A binder for this ArsR family regulator from Leptospira meyeri faced a mixed chemical problem. The site was mostly helical, with leucines and aromatic rings lying among acidic and basic side chains, so greasy surface had to be covered without stranding the charges beside it.

The target sequence: MVKRNYSIDVVLHALSDPTRRQVIERLGNGPRSVSDLALPFSMAMPSFMQHLDILESSQLIYTEKVGRVRICYLNQNPFSVMENWLQVQKSQWETRLNQLDSFLLKTRGKI

The starting binder, a 94-residue miniprotein: SPMSKLEKLFDKISDPKSFAKSKSFKKFLKILKNGDDKAADAAIDFLSERTGDDVDFKELKKDVKEAKEDDIDQVGKNFFKKVFSFESLIKKLS

Here is the predicted structure of the unmutated complex.
């Protein structure tokens, strides 16, 4: 059986860098070629490609070769992983606050 | 932008205003503001046992004591907004 293994750690690491966040932001406006994505950044192409490799391995983007041009696409799947993680955190806090209510009732009568 | 949408998604799902309005949490903030130190420390210990080191209740206590009574609800909203923030998620990776 294959597990659904979108690790929140992998996605968050990929988004921890300002360059990678800007790439994701620009892809929000539609697919773009690698060379077009690289234009705003003052770095060598091999360095820029390392950022794209991290984004692709995290599944935040995917790429396809269209003729001689490599096109980058935004992948929506990792946002579901982050949404699920947030729902778990929310549920844990709801539990903690319910338990706190019981604790405060006990301390109201006595510490 | 996708990053702005991500931040809005975090706020929408976490709904920090709802947690800050919780009756239990408001009682907790009143204890931090106006209660004795033993009561405040006991409540902090209770929550710290359940949250671990990721949540800074010492900072929360300081913010609550420095705030005017009318501003305590905003302190609570800011606390949960930080707890569910994208920055907190990134920090866990460090």
């Amino acid at each position: 059986m294959v597990k659904r293994n979108y690790s929140i750690d992998v996605v968050l690491h990929a988004l921890s860098d300002p360059t990678r966040r800007q790439v994701i932001e620009r892809l929000g406006n539609g697919p773009r070629s690698v060379s077009d994505l690289a234009l705003p950044f003052s770095m060598a192409m091999p360095s820029f490609m390392q950022h794209l490799d991290i984004l692709e391995s995290s599944q935040l983007i995917y790429t396809e070769k269209v003729g001689r041009v490599r096109i980058c696409y935004l992948n929506q799947n990792p946002f579901s992983v982050m949404e699920n993680w947030l729902q778990v955190q929310k549920s844990q806090w709801e539990t903690r606050l319910n338990q706190l209510d019981s604790f405060l009732l006990k301390t109201r009568g006595k510490i | 932008s996708p990053m702005s949408k991500l931040e809005k998604l975090f706020d929408k799902i976490s709904d920090p205003k709802s947690f800050a309005k919780s009756k239990s949490f408001k009682k907790f903030l009143k204890i931090l503001k106006n209660g004795d130190d033993k009561a405040a420390d006991a409540a902090i210990d209770f929550l710290s046992e359940r949250t671990g080191d990721d949540v800074d209740f010492k900072e929360l206590k300081k913010d609550v004591k420095e705030a005017k009574e009318d501003d305590i609800d905003q302190v609570g909203k800011n606390f949960f907004k930080k707890v569910f923030s994208f920055e907190s998620l990134i920090k866990k990776l460090s």

All structures and outcomes here were computed, with predicted complexes judged at their interface, and none was measured. Each design carried one or more swaps in the binder and was compared with the parent, the best design up to that point.

Where leucine 47 to isoleucine and phenylalanine 86 to aspartate were made together, predicted affinity fell steeply. Leu47, in the binder's fourth helix, had rested on target Leu100, and Phe86, in its seventh, on target Leu12 and Leu15. The variant had no reliable pose, so its contacts could not be read. A carboxylate facing leucines was a plausible culprit, though neither swap was tested alone.

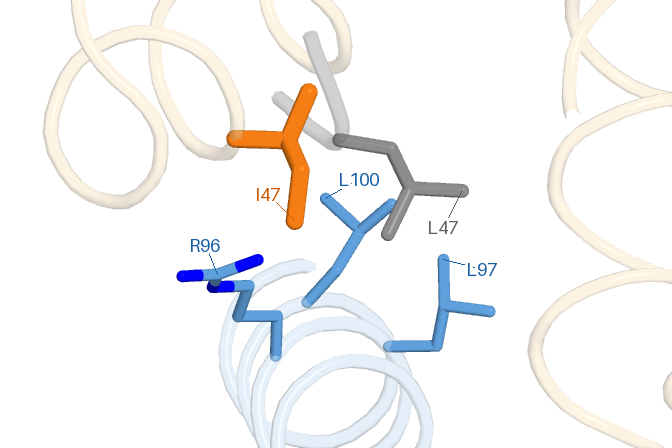
Leucine 47 to isoleucine near target Arg96, Leu97 and Leu100, with the old side chain gray, the new one orange and target residues blue. Throughout, dashed lines are the polar contacts of just the one model drawn; only those that persist from model to model count as bonds in the text.

The consequence of methionine 3 to histidine with phenylalanine 84 to leucine was essentially preserved binding in the prediction. Binder His3, in the opening loop, gave up methionine's contact with target Arg21, which binder Leu6 picked up. In the sixth helix, Phe84 had covered target Gln89, Lys90 and Trp93, whereas leucine only grazed Trp93. The contacts did not explain why this cost so little. The parent stayed.

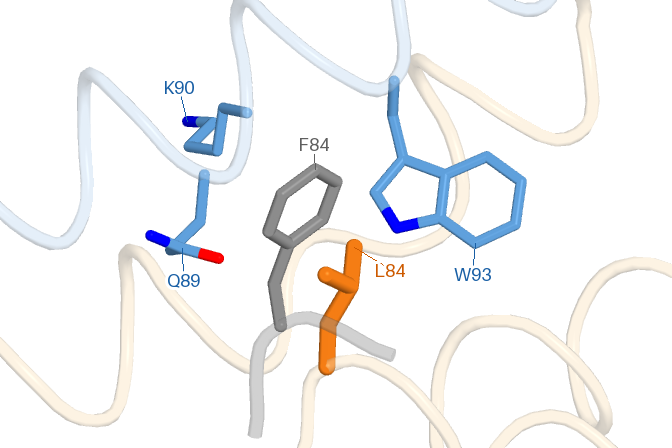
Phenylalanine 84 to leucine beside target Gln89, Lys90 and Trp93.

Benchmarked against the parent, a design combining lysine 5 to phenylalanine, isoleucine 13 to serine, serine 22 to arginine and alanine 42 to glutamate ranked higher for predicted binding. In the binder's first helix, Lys5 had lacked a steady partner, but Phe5 settled against the target's hydrophobic Ile24, Leu74 and Phe79. Ser13 kept target Leu86 while releasing Glu83. Binder Arg22, on a loop, formed a salt bridge with target Glu94, and binder Glu42, like the alanine, only brushed target Phe103. The new packing and charge pair were both possible contributors, and all four swaps were carried forward.

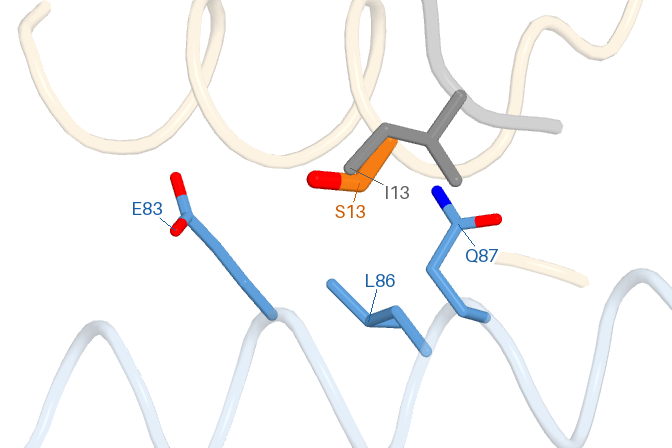
Isoleucine 13 to serine beside target Glu83, Leu86 and Gln87.

The predicted binding change for phenylalanine 5 to isoleucine with serine 13 to isoleucine was negligible. Binder Ile5 lost the ring's hydrophobic partners and scarcely reached target Glu25, while Ile13 regained target Glu83 and a backbone hydrogen bond to target Lys90. The effects may have offset each other, or both may have been small. Neither swap was kept.

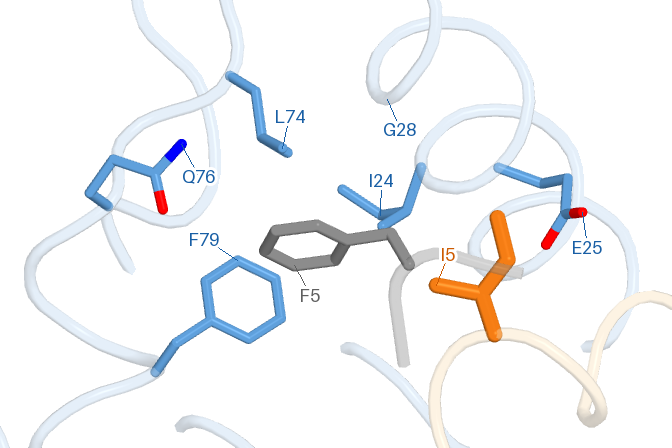
Phenylalanine 5 to isoleucine among target Ile24, Glu25, Leu74 and Phe79.

Where arginine 22 to serine, isoleucine 31 to leucine and phenylalanine 86 to leucine were made, modelled affinity held about level. The salt bridge to target Glu94 vanished, and Leu31, in the binder's third helix, drew back from target Leu104. Binder Leu86 retained target Leu15 and Arg21 but lost Leu12. Apparently neither the bridge nor this ring was indispensable. The parent remained.

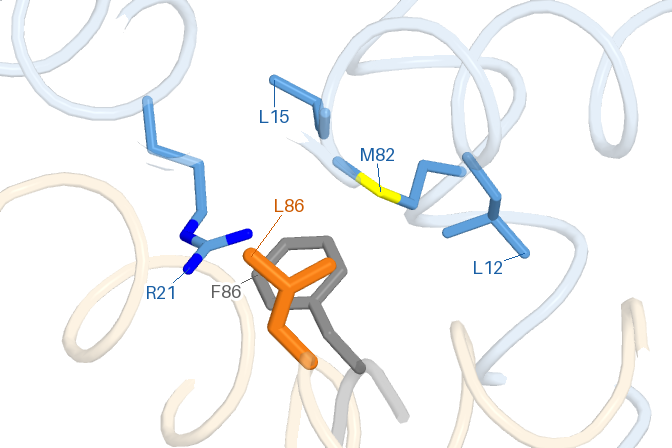
Phenylalanine 86 to leucine near target Leu12, Leu15, Arg21 and Met82.

Serine 14 to alanine with phenylalanine 19 to leucine resulted in stronger predicted binding, and this design became the parent. Binder Ala14 added a light touch on target Leu86, and alanine generally suits a helix better than serine. Leu19, in the second helix, still lay on target Lys90, Trp93 and Glu94, though no longer Leu97. Elsewhere, binder Val55 reached target Trp93 and binder Glu42 paired with target Arg108, while Arg22 lost its bridge. The gain may have come from this wider resettling.

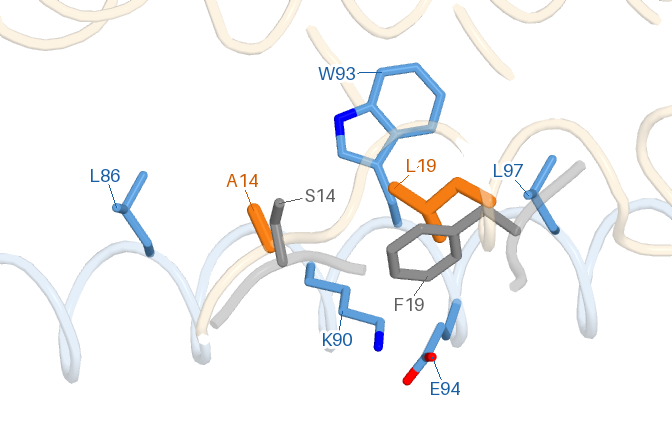
Phenylalanine 19 to leucine and serine 14 to alanine near target Leu86, Lys90, Trp93 and Glu94.

Set against the parent, the arginine 50 to lysine and leucine 93 to alanine variant ranked about equally for predicted binding and was not adopted. Lys50, in the binder's fourth helix, kept packing on target Arg96 and traded a backbone hydrogen bond there for a hydrogen bond to target Gln99. Near the binder's tail, Ala93 retained target Asp9 and Trp85 but lost Ile8 and Leu12, suggesting that a full leucine was optional.

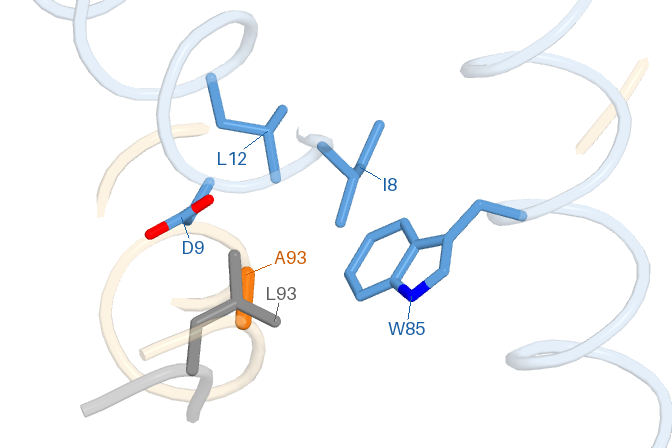
Leucine 93 to alanine beside target Ile8, Asp9, Leu12 and Trp85.

For phenylalanine 28 to threonine with lysine 38 to arginine, the computed change in binding was minimal. Thr28, in the binder's third helix, still met target Leu100 despite its smaller size. Binder Lys38 had sat near the like charge of target Arg108, whereas arginine had no lasting partner. Easing that possible repulsion brought no net benefit in this pairing, and the parent stood.

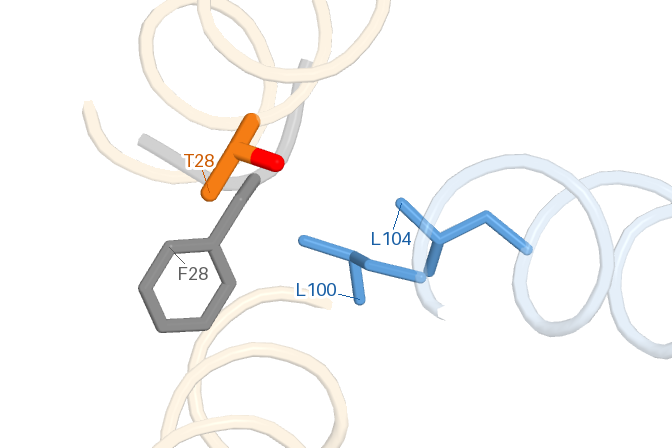
Phenylalanine 28 to threonine beside target Leu100 and Leu104.

Where serine 4 to tyrosine, leucine 9 to arginine and arginine 50 to glutamate were made, predicted affinity dropped sharply, and the swaps were discarded. Binder Tyr4 lost serine's hydrogen bond to target Glu25. Leu9, in the first helix, had packed on target Phe79, Met82 and Glu83. Arginine bonded with target Gln76 and Glu83 but left Met82, and binder Phe5 came off target Phe79. Binder Glu50 lay against target Arg96 without the earlier backbone hydrogen bond. Pushing a charge into a hydrophobic patch may have outweighed the new polar bonds, but the blame could not be assigned.

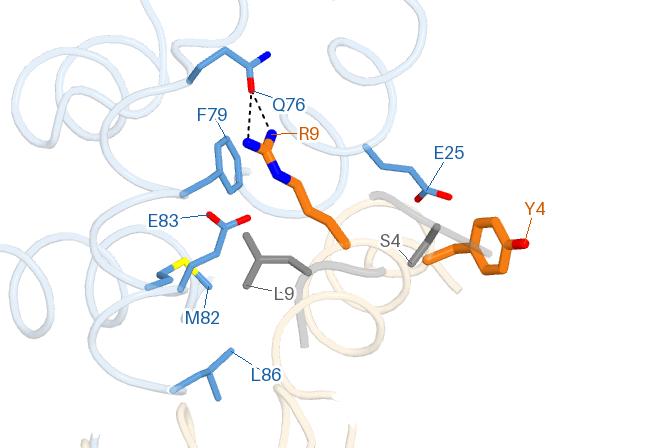
Leucine 9 to arginine and serine 4 to tyrosine near target Glu25, Gln76, Phe79, Met82 and Glu83.

The consequence of lysine 92 to tyrosine with leucine 93 to tyrosine was weakened binding in the model, so the parent stayed. Binder Tyr92 removed a positive charge near target Arg96 and packed on target Trp85. Binder Tyr93, however, abandoned target Ile8, Asp9 and Leu12 and only skimmed Val81 and Trp85, while binder Ile90 also lost target Leu12. Neighboring large rings may have been too bulky for the seventh helix to seat properly.

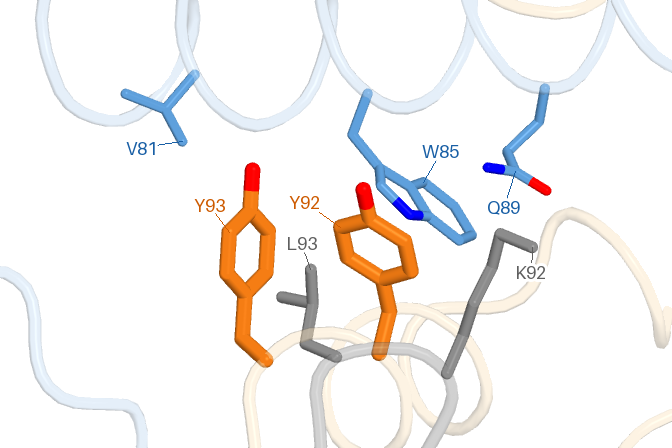
Leucine 93 to tyrosine and lysine 92 to tyrosine near target Val81, Trp85 and Gln89, with the old binder laid onto the new pose.

Benchmarked against the parent, the variant with serine 4 to threonine, arginine 50 to lysine and leucine 93 to isoleucine ranked higher for predicted binding and replaced it. Binder Thr4 kept the hydrogen bond to target Glu25 and added packing, as its extra methyl group would allow. Binder Ile93 exchanged target Ile8 for His13 while holding Asp9, Leu12 and Trp85. Binder Lys50 simply rested on target Arg96. It had already appeared in a neutral design, hinting that the other swaps mattered more.

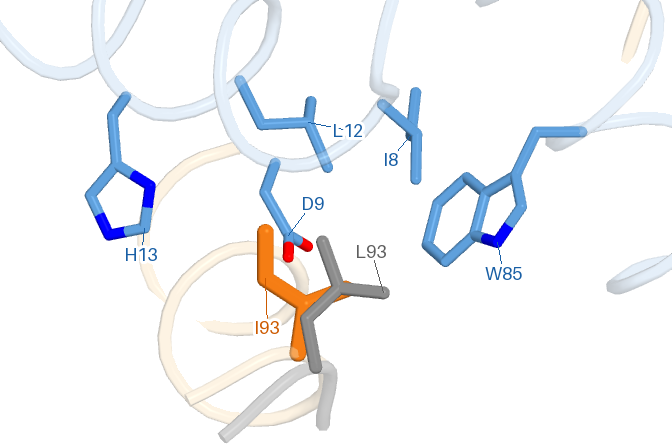
Leucine 93 to isoleucine among target Ile8, Asp9, Leu12, His13 and Trp85.

The predicted binding change for phenylalanine 10 to isoleucine with lysine 27 to arginine was an increase, and both were carried forward. Ile10, in the binder's first helix, touched target Met82 as well as Leu86. Arg27, in the third, maintained the salt bridge to target Asp101 but lost Leu104. Binder Phe84 and Leu89 also closed on target Leu86, so removing the ring may have let the surrounding helices pack more snugly.

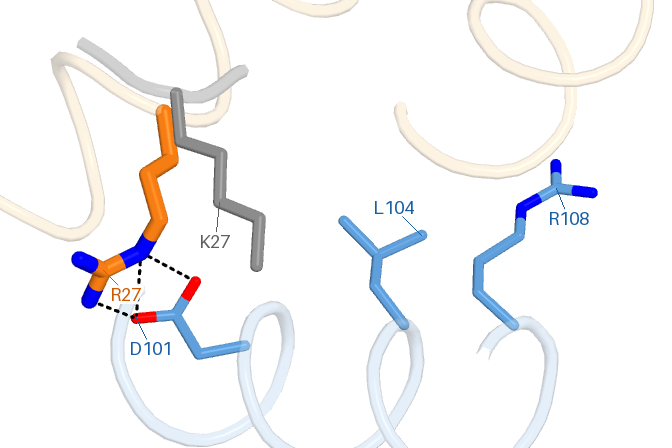
Lysine 27 to arginine near target Asp101, Leu104 and Arg108.

Where phenylalanine 57 to tyrosine was made alone, expected affinity was about unchanged. Either ring packed from the binder's fifth helix onto target Trp93, and the added hydroxyl found no target partner. The parent kept its phenylalanine.

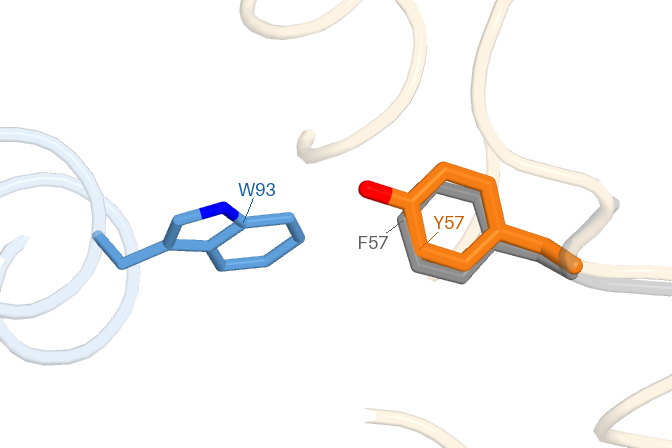
Phenylalanine 57 to tyrosine beside target Trp93.

Serine 13 to valine with arginine 27 to lysine led to weaker predicted binding and was dropped. Binder Val13 added target Gln87 to its contacts with Glu83 and Leu86, and Lys27 still paired with target Asp101. Elsewhere, binder Leu9 lost target Phe79 and binder Arg22 lost its restored bridge to target Glu94, though some hydrogen bonds appeared. Since isoleucine had been tolerated at position 13, size alone was a poor explanation, and the cause stayed unclear.

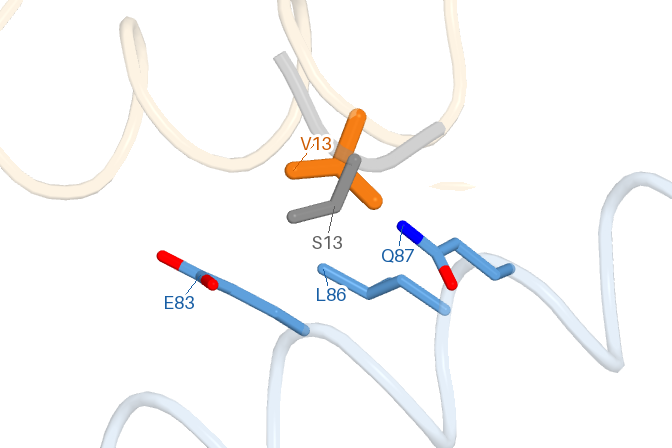
Serine 13 to valine beside target Glu83, Leu86 and Gln87.

Compared with the parent, the phenylalanine 86 to isoleucine variant ranked higher for predicted binding and took its place. This swap stood alone and so earned the credit, yet the contacts did not explain it. The ring had touched target Leu12, Leu15, Arg21 and Met82, while isoleucine kept only Arg21. Perhaps a compact, uncharged side chain fitted with less strain.

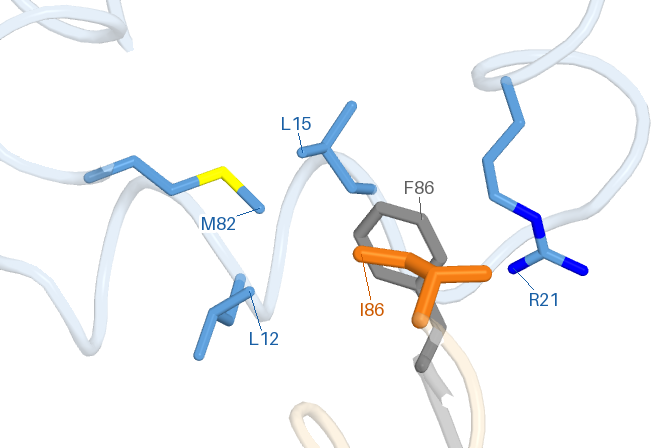
Phenylalanine 86 to isoleucine near target Leu12, Leu15, Arg21 and Met82.

For leucine 6 to histidine, isoleucine 10 to phenylalanine, glutamate 42 to aspartate and leucine 47 to threonine, the computed change in binding was a decrease. Binder His6 retained target Arg21 but lost Leu15 and Glu25, and Phe10 let go of target Met82. Binder Thr47 hardly reached target Leu100, which leucine had covered along with Arg96, while Asp42 remained peripheral. Thinner hydrophobic packing in both the first and fourth helices was a likely cause. The parent stayed.

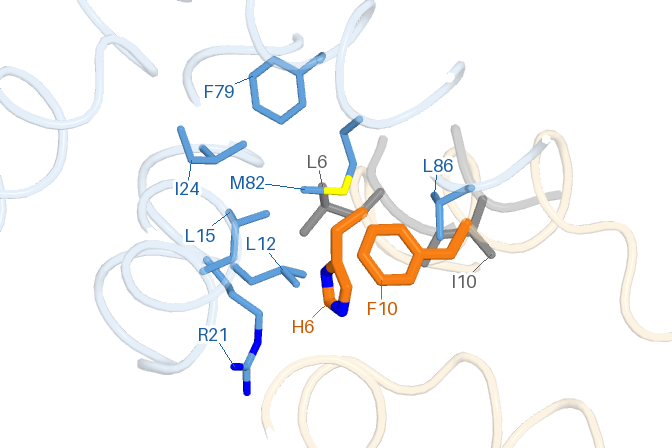
Leucine 6 to histidine and isoleucine 10 to phenylalanine near target Leu15, Arg21, Met82 and Leu86.

Where glutamate 42 to glutamine and isoleucine 93 to lysine were made, predicted affinity was largely preserved. Binder Gln42 only brushed target Phe103. Binder Lys93 packed on target Leu12 and Trp85 and formed a salt bridge with target Asp9, a natural match for a greasy chain with a charged tip. With no clear gain, neither swap was kept.

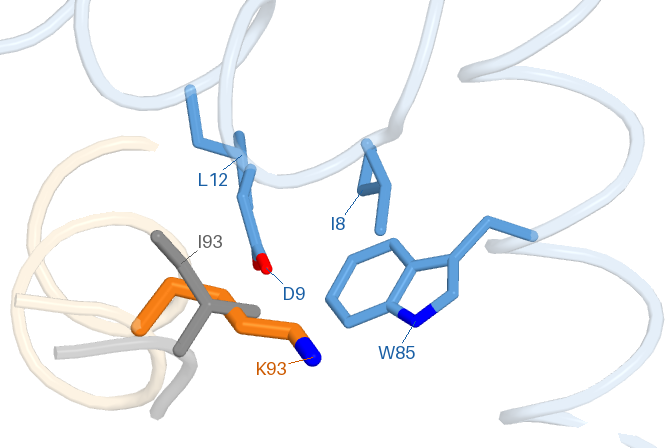
Isoleucine 93 to lysine among target Ile8, Asp9, Leu12 and Trp85.

The best design overall was the one completed by phenylalanine 86 to isoleucine. It also carried binder Thr4, Phe5, Ile10, Ser13, Ala14, Leu19, Arg22, Arg27, Glu42, Lys50 and Ile93. It ranked far above the start for predicted binding, with a confidently modelled interface.

Its sequence: SPMTFLEKLIDKSADPKSLAKRKSFKRFLKILKNGDDKAADEAIDFLSEKTGDDVDFKELKKDVKEAKEDDIDQVGKNFFKKVFSIESLIKKIS

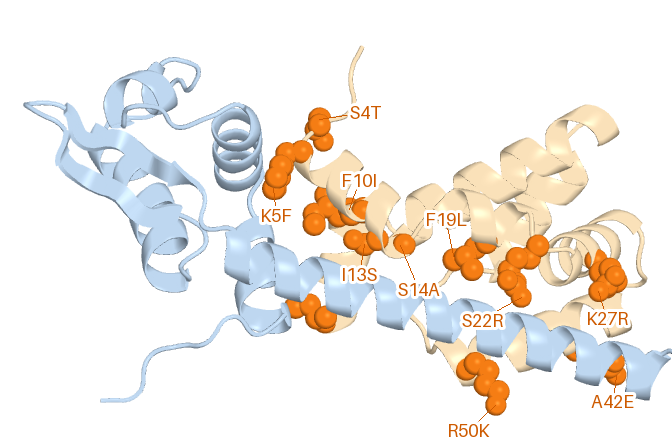
The whole final complex, with the target pale blue, the binder pale orange and side chains that differ from the start as orange spheres.

The predictions favored broad hydrophobic coverage of this target. Binder Phe5, Leu6, Leu9 and Ile10 covered the surface formed by target Leu15, Ile24, Leu74, Phe79, Met82 and Leu86. Target Trp93 was surrounded by binder Leu19, Thr51, Val55, Phe57, Phe79, Phe80, Val83 and Phe84, while binder Phe25, Phe28, Ile31, Phe46 and Leu47 followed target Leu97, Leu100, Phe103 and Leu104. Among the polar contacts, the favored design had a small hydroxyl side chain at position 4 for target Glu25 and arginines at 22 and 27 for target Glu94 and Asp101, although the Glu94 bridge appeared dispensable.

Bigger was often no better in the predictions, which preferred isoleucine to phenylalanine at binder position 86 and, in combination with other swaps, aliphatic side chains at 10 and 19. Position 93 tolerated several nonaromatic residues. The choices to avoid, each seen only alongside other swaps, were charges at binder positions 9 and 86, polar replacements for Leu6 and Leu47, and paired tyrosines at 92 and 93.